User: The target is a RelE/ParE family type II toxin-antitoxin system toxin from Methanomicrobia.

Target: MNSFTIKIREPAEKRLRKFDKNIQKRFAIKIRKLKENPDIHGKPLRGSLHGYWELYFENKIRIMYSIDHNEKVVVIEAIRHKNEF

Starting minibinder: SVAERLERALRRVARRARRSGDKEALRRLLRRAARVLRRFERRFGGASEEIERAIEQLKNMIWMLKMRIEQ

Model: Every structure and binding outcome here is predicted, not measured.

User: The first design puts aspartate in place of binder Glu41 and Arg68, isoleucine in place of Trp63 and alanine in place of Glu70. Trp63 touches target Ala78, Ile79, Arg80, Glu84 and Phe85; Arg68 hydrogen-bonds to target Tyr52. How does affinity compare with the start?

Model: It is predicted to be far higher, making this the incumbent. Ile63 meets target Met64, Ala78, Arg80 and Phe85, Ala70 reaches target Pro11, and neither aspartate makes steady contact. Compact isoleucine may fit better, though no edit is isolated.

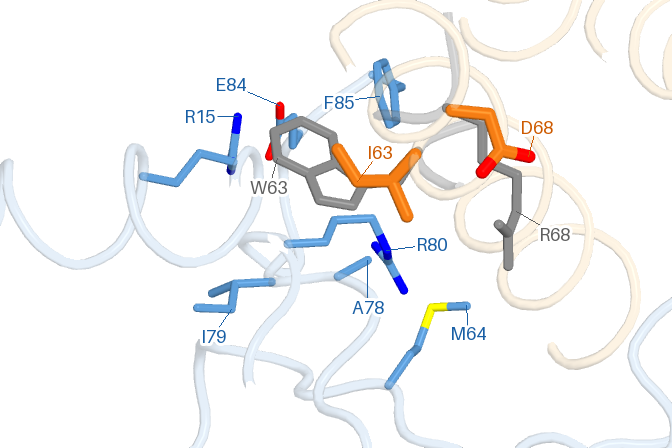
Binder Ile63 and Asp68 with target Arg80 and Phe85; old side chains are gray, new ones orange, target residues blue. The close-ups each come from a single predicted structure, whose polar contacts are dashed; some don't hold up in repeat predictions, and the text doesn't count them.

User: Next come glutamate in place of Ala34, tyrosine in place of Phe40 and aspartate in place of Gln57, which touches target Leu49 and bonds to Arg46's backbone. Is complex formation favoured?

Model: Strongly disfavoured in the prediction, with no reliable placement. Aspartate may be too short for that bond.

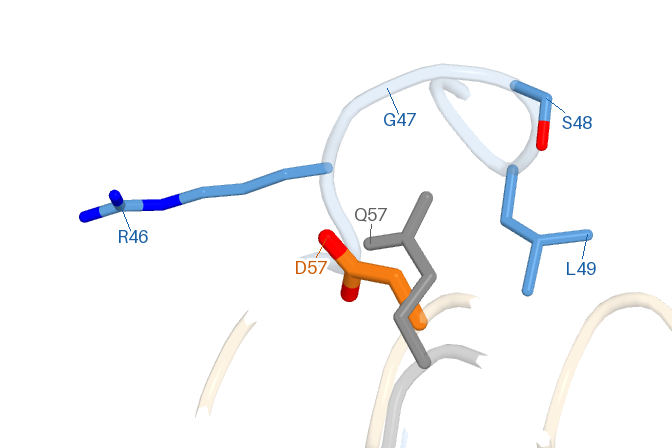
Aspartate in place of Gln57, with target Arg46 and Leu49.

User: Take arginine in place of Glu56, histidine in place of Lys59 and Asn60, and methionine in place of Ile63. All four originals contact target Arg80. Does this hurt or help?

Model: It hurts predicted binding badly, leaving no dependable complex. Reversing Glu56's charge plausibly repels target Arg62 and Arg80.

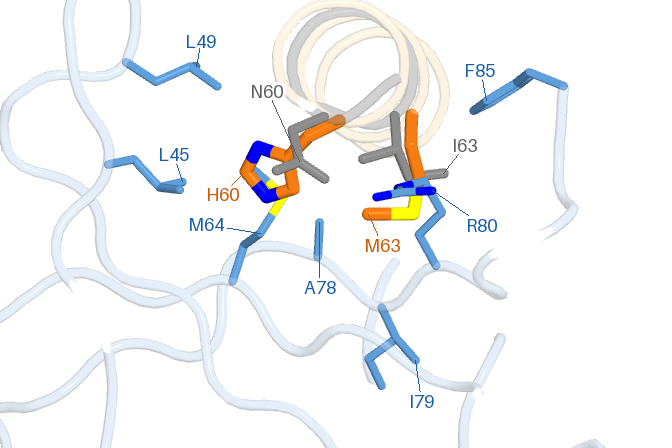
Binder Met63 and His60, overlaid on the earlier pose, with target Met64 and Arg80.

User: Stronger or weaker with phenylalanine in place of Ala17, isoleucine in place of Val36, and glutamate in place of Ala34 and Arg53? Ala34 grazes target Phe85; Arg53 lies near target Arg46.

Model: Stronger, as modelled; this becomes the incumbent. Glu34 rests against target Phe85, while Glu53 and Asp68 form salt bridges with target Arg46 and Arg9, respectively. Turning repulsion into attraction probably contributes.

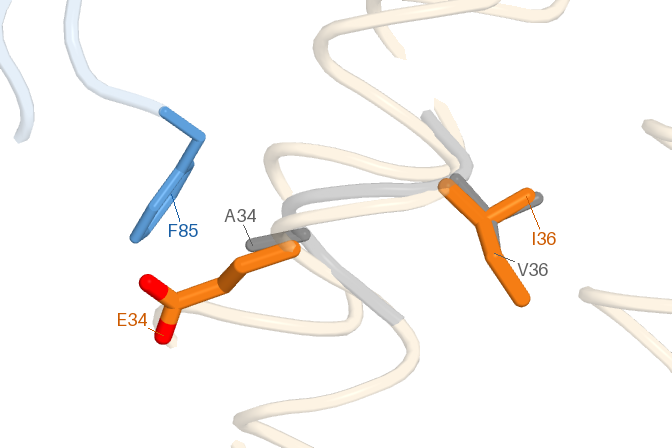
Binder Glu34 and Ile36 with target Phe85.

User: Do aspartate in place of Glu53, tyrosine in place of Gln57 and methionine in place of Ile63 make binding less effective? The first two originals hold target Arg46.

Model: Yes, it is predicted to be less effective. Tyr57 bonds to target Ser48's backbone, but Asp53 loses the salt bridge and Met63 misses target Ala78, which may outweigh that gain.

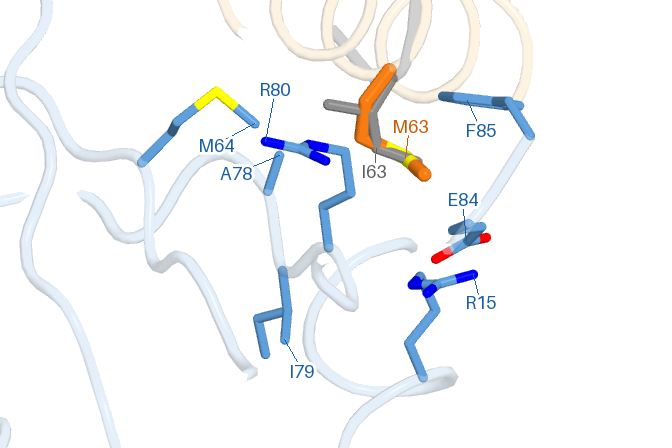
Methionine in place of Ile63, with target Ala78 and Phe85.

User: Imagine serine in place of Arg11, lysine for Arg38, glutamine for Glu53 and alanine for binder Met64, which touches target Tyr52, Met64 and Glu77. How would affinity compare?

Model: Predicted affinity is much lower. The binder shifts, Gln53 loses the salt bridge, and Ala64 only brushes target Leu49 and Tyr52, probably leaving a hydrophobic gap.

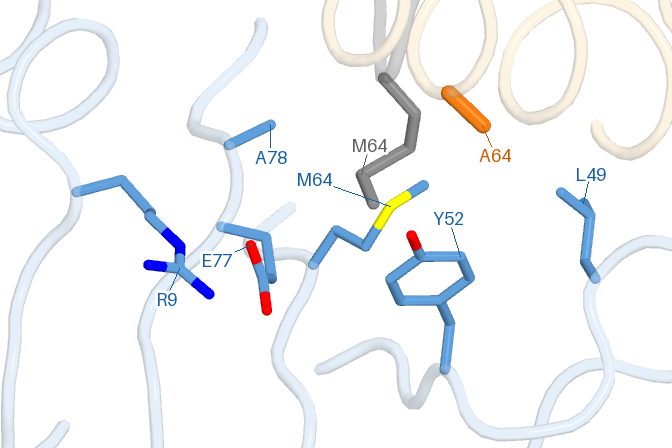
Alanine in place of binder Met64, with target Tyr52 and Glu77.

User: How does a design with aspartate in place of Gln57 and Asn60, and serine in place of Ala70, compare? Asn60 hydrogen-bonds to target Glu54 and Arg80; Ala70 touches target Pro11.

Model: It is predicted to fall far short, without a convincing pose. Added negative charge near target Glu54 may be costly.

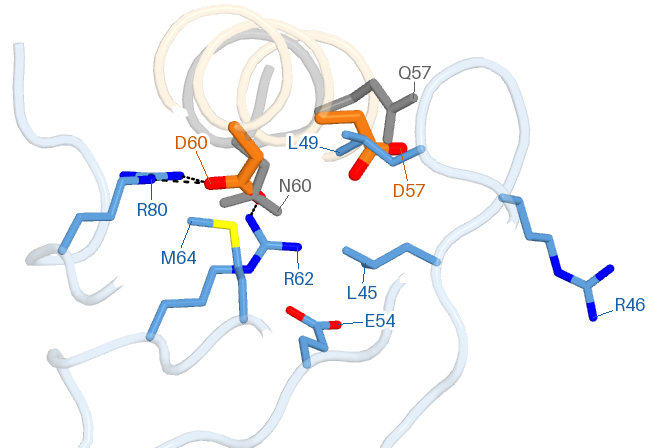
Binder Asp57 and Asp60 with target Arg46, Glu54 and Arg80.

User: Is association favoured by aspartate in place of Glu53, phenylalanine for Asn60, asparagine for Ile63 and leucine for Met67? Met67's partners include target Pro11, Ala12 and Ala78.

Model: Heavily disfavoured, as computed, and the placement is uncertain. Phe60 cannot make asparagine's hydrogen bonds, and polar Asn63 probably suits its hydrophobic surroundings poorly.

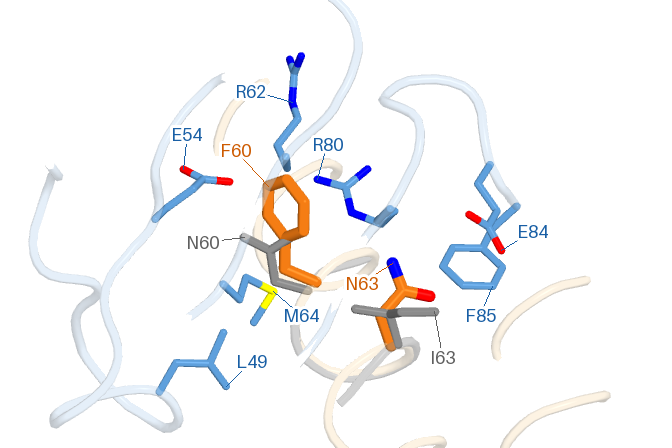
Binder Phe60 and Asn63, overlaid on the earlier pose, with target Arg80 and Phe85.

User: Say whether aspartate in place of Glu7, alanine in place of Arg11 and valine in place of Met61 hurt or help. All three originals touch target Ser48, and Met61 also Leu49.

Model: They help predicted binding and join the incumbent. Asp7 pairs with target Arg46; Val61, Ala14 and Phe17 gather around target Leu49, and Phe17 also reaches target Tyr52. Smaller side chains may let the first helix settle closer, although Glu34 and Arg38 leave target Phe85.

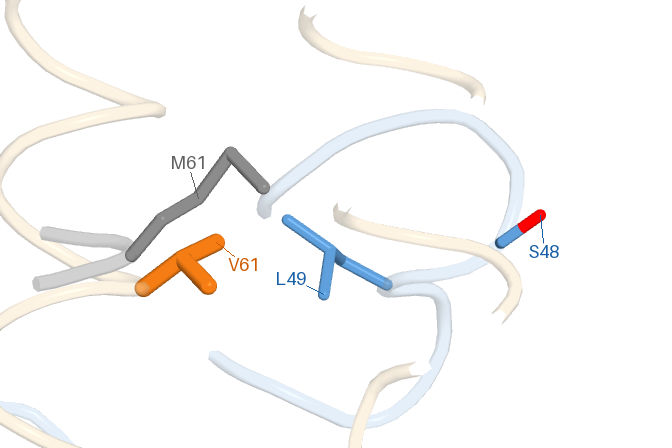
Valine in place of Met61, with target Ser48 and Leu49.

User: Consider leucine in place of that Phe17, alanine for Glu34, arginine for Glu53 and tryptophan for Ile63. Glu53 now pairs with target Lys43. Stronger or weaker?

Model: Much weaker in the prediction. Trp63 bonds to target Ile79's backbone, but Leu17 and Arg53 disengage and Asp7 loses target Arg46, apparently the greater cost.

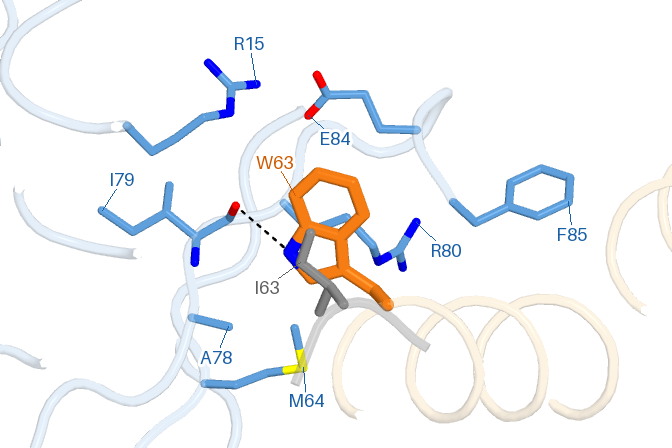
Tryptophan in place of Ile63, with target Ile79 and Phe85.

User: Is binding less effective with glutamate in place of Asp7 and Ala14, and isoleucine in place of Lys66? These touch target Arg46, Leu49 and Phe85, respectively.

Model: Yes, far less, as modelled. Ile66 keeps its partner, but Glu7 loses the bridge, and Glu14 and Phe17 leave target Leu49. A charged side chain probably disrupts that hydrophobic cluster.

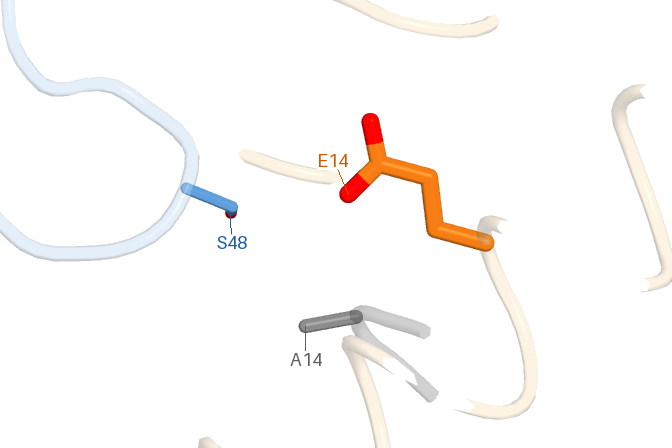
Glutamate in place of Ala14, with target Ser48 and the old binder overlaid on the new pose.

User: Imagine isoleucine in place of Glu56, phenylalanine for Ile63, arginine for Lys66 and alanine for Gln71. Glu56 pairs with target Arg80; Gln71 bonds to target Arg9. What happens to affinity?

Model: Expected affinity is far lower, with no trustworthy arrangement. Removing both polar links may contribute.

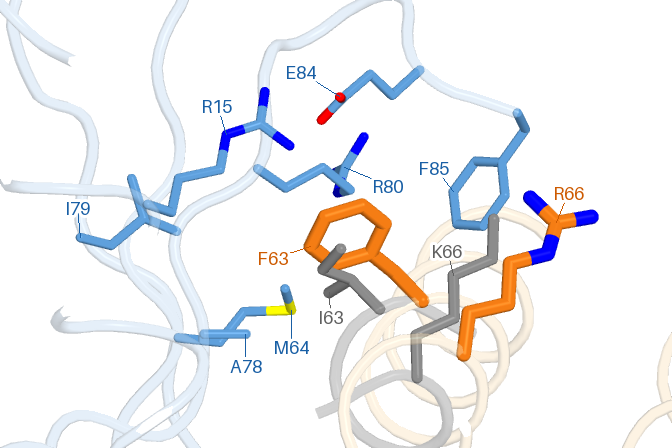
Binder Phe63 and Arg66 with target Arg80 and Phe85.

User: How does the design with glutamine in place of Glu56, serine for Lys59, isoleucine for binder Met64 and tryptophan for Lys66 compare? Both lysines lie against target Phe85.

Model: It falls far below the incumbent in predicted affinity. No credible pose emerges, so contacts cannot explain the loss.

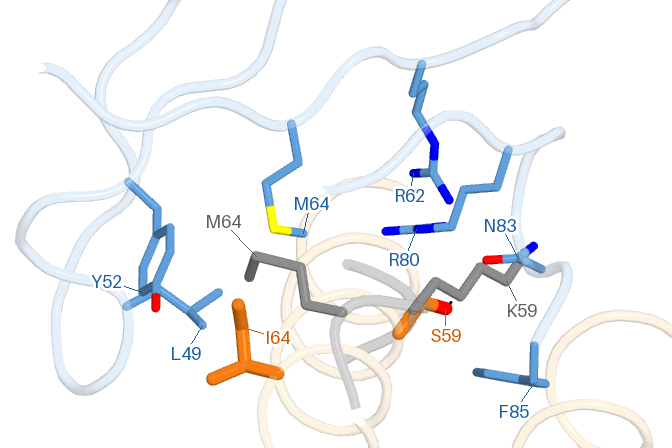
Binder Ile64 and Ser59 with target Tyr52, Arg80 and Phe85.

User: Is the complex favoured by methionine in place of Phe17 and Ile51, arginine for Glu53 and aspartate for Asn60? Asn60 touches target Met64 and Arg80.

Model: Strongly disfavoured, as computed. Asp60 forms salt bridges with target Arg62 and Arg80, yet Met17 and Arg53 make no steady contact and Asp7 loses target Arg46. The new bridges seemingly cannot compensate.

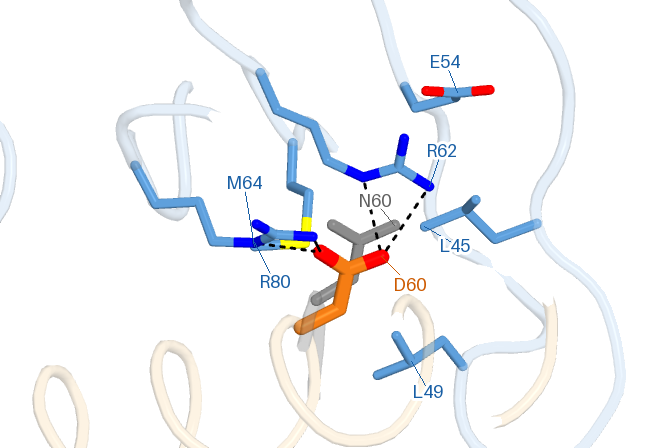
Aspartate in place of Asn60, with target Arg62 and Arg80.

User: Do glutamate in place of Asp7, aspartate for Gln57 and Asn60, and histidine for Ile63 hurt or help? Gln57 now rests on target Leu45 and Arg46.

Model: They greatly hurt predicted binding. Like the earlier Asp57 designs, this one cannot be placed reliably, though any of its edits may contribute.

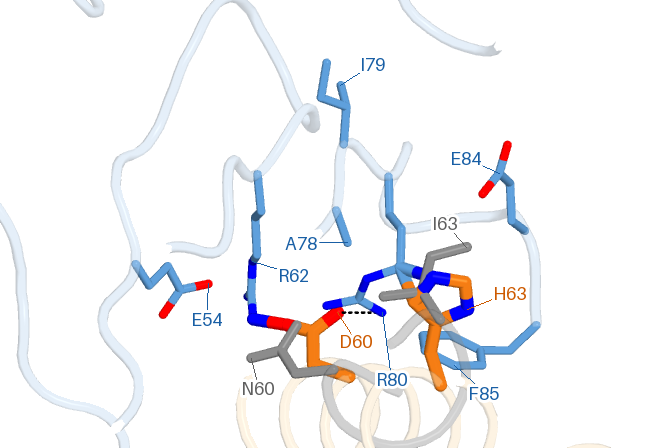
Binder His63 and Asp60 with target Glu54, Arg80 and Phe85.

User: Stronger or weaker with glutamate in place of binder Arg15 and Gln57, and isoleucine in place of Val61, which touches target Leu49?

Model: Far weaker, as predicted. Ile61 keeps that contact, but Ala14 and Phe17 lose it, and Glu57 takes over target Arg46 from Asp7. Competition and extra bulk may displace the first helix.

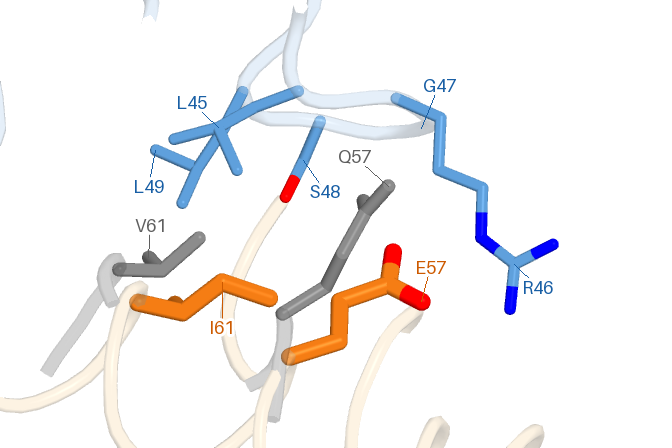
Binder Glu57 and Ile61 with target Arg46 and Leu49.

User: Do tryptophan in place of Glu53, leucine for Lys59 and methionine for Ile62 make binding less effective? The latter two originals touch target Phe85.

Model: Yes, modelled binding drops sharply. Leu59 retains its partners, Met62 disengages, and Trp53 leans on target Arg46. Losing salt bridges to target Lys43 and Arg46 probably matters.

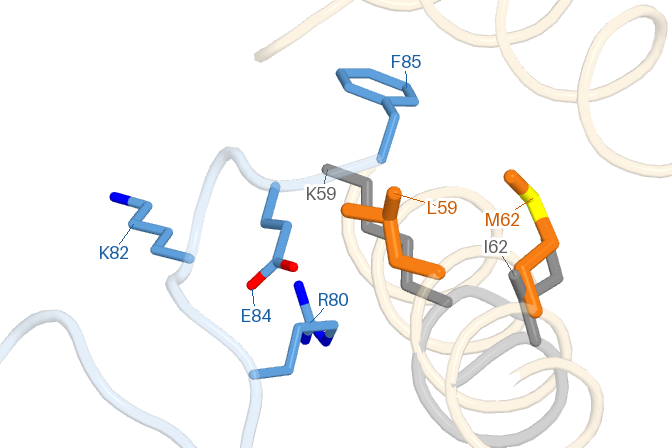
Binder Leu59 and Met62 with target Arg80 and Phe85.

User: Imagine serine in place of Asp7, tyrosine for Arg18, leucine for Glu56 and arginine for Gln57. Arg18 bonds to target Tyr52 and Glu77. How would affinity compare?

Model: Predicted affinity is much lower, with no settled pose. Removing acids and adding arginine likely suits this basic surface poorly.

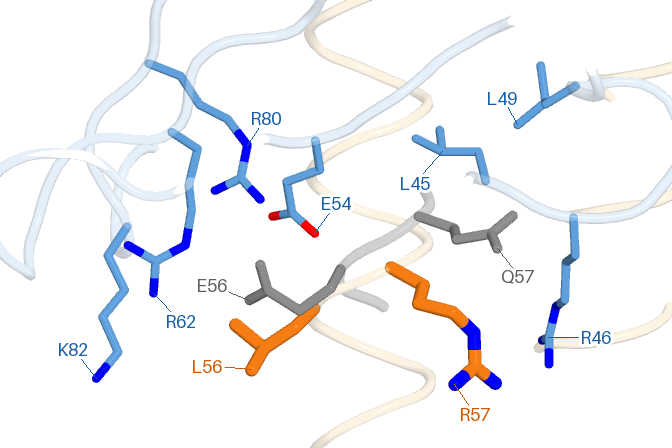
Binder Leu56 and Arg57, overlaid on the earlier pose, with target Arg46 and Arg80.

User: Which design is best overall, and what does this target want?

Model: The incumbent that gains Asp7, Ala11 and Val61, predicted to bind far better than the start: SVAERLDRALARVARRFRRSGDKEALRRLLRRAERILRRFDRRFGGASEEIEEAIEQLKNVIIMLKMDIAQ

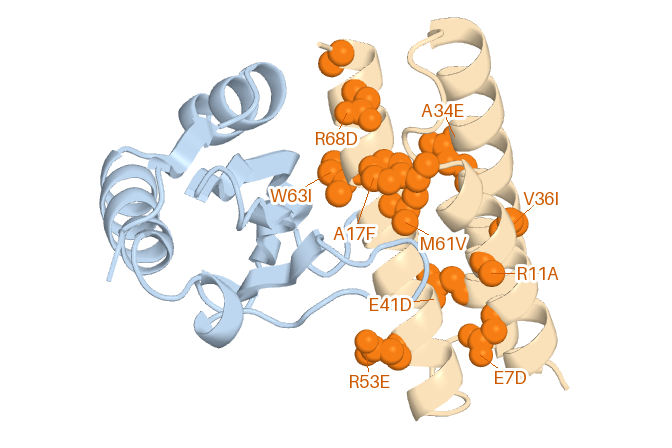
The final complex, with target pale blue, binder pale orange and changed side chains as orange spheres.

The predictions favour an interface carried by the binder's third helix. Its hydrophobic side chains are compact Ile63 against target Ala78, Arg80 and Phe85, long Met64 against target Tyr52 and Met64, and Met67 and small Ala70 against target Pro11. Small binder Val61 and Ala14 join aromatic Phe17 around target Leu49.

They also favour acids at binder positions 7, 53 and 56, facing target Arg46, Lys43 and Arg80, with neutral amides at 57 and 60. They argue against removing those acids, replacing those amides, shrinking binder Met64, putting aromatic or polar residues at 63, or crowding target Leu49. Because the edits come in groups, each single-position preference remains an inference.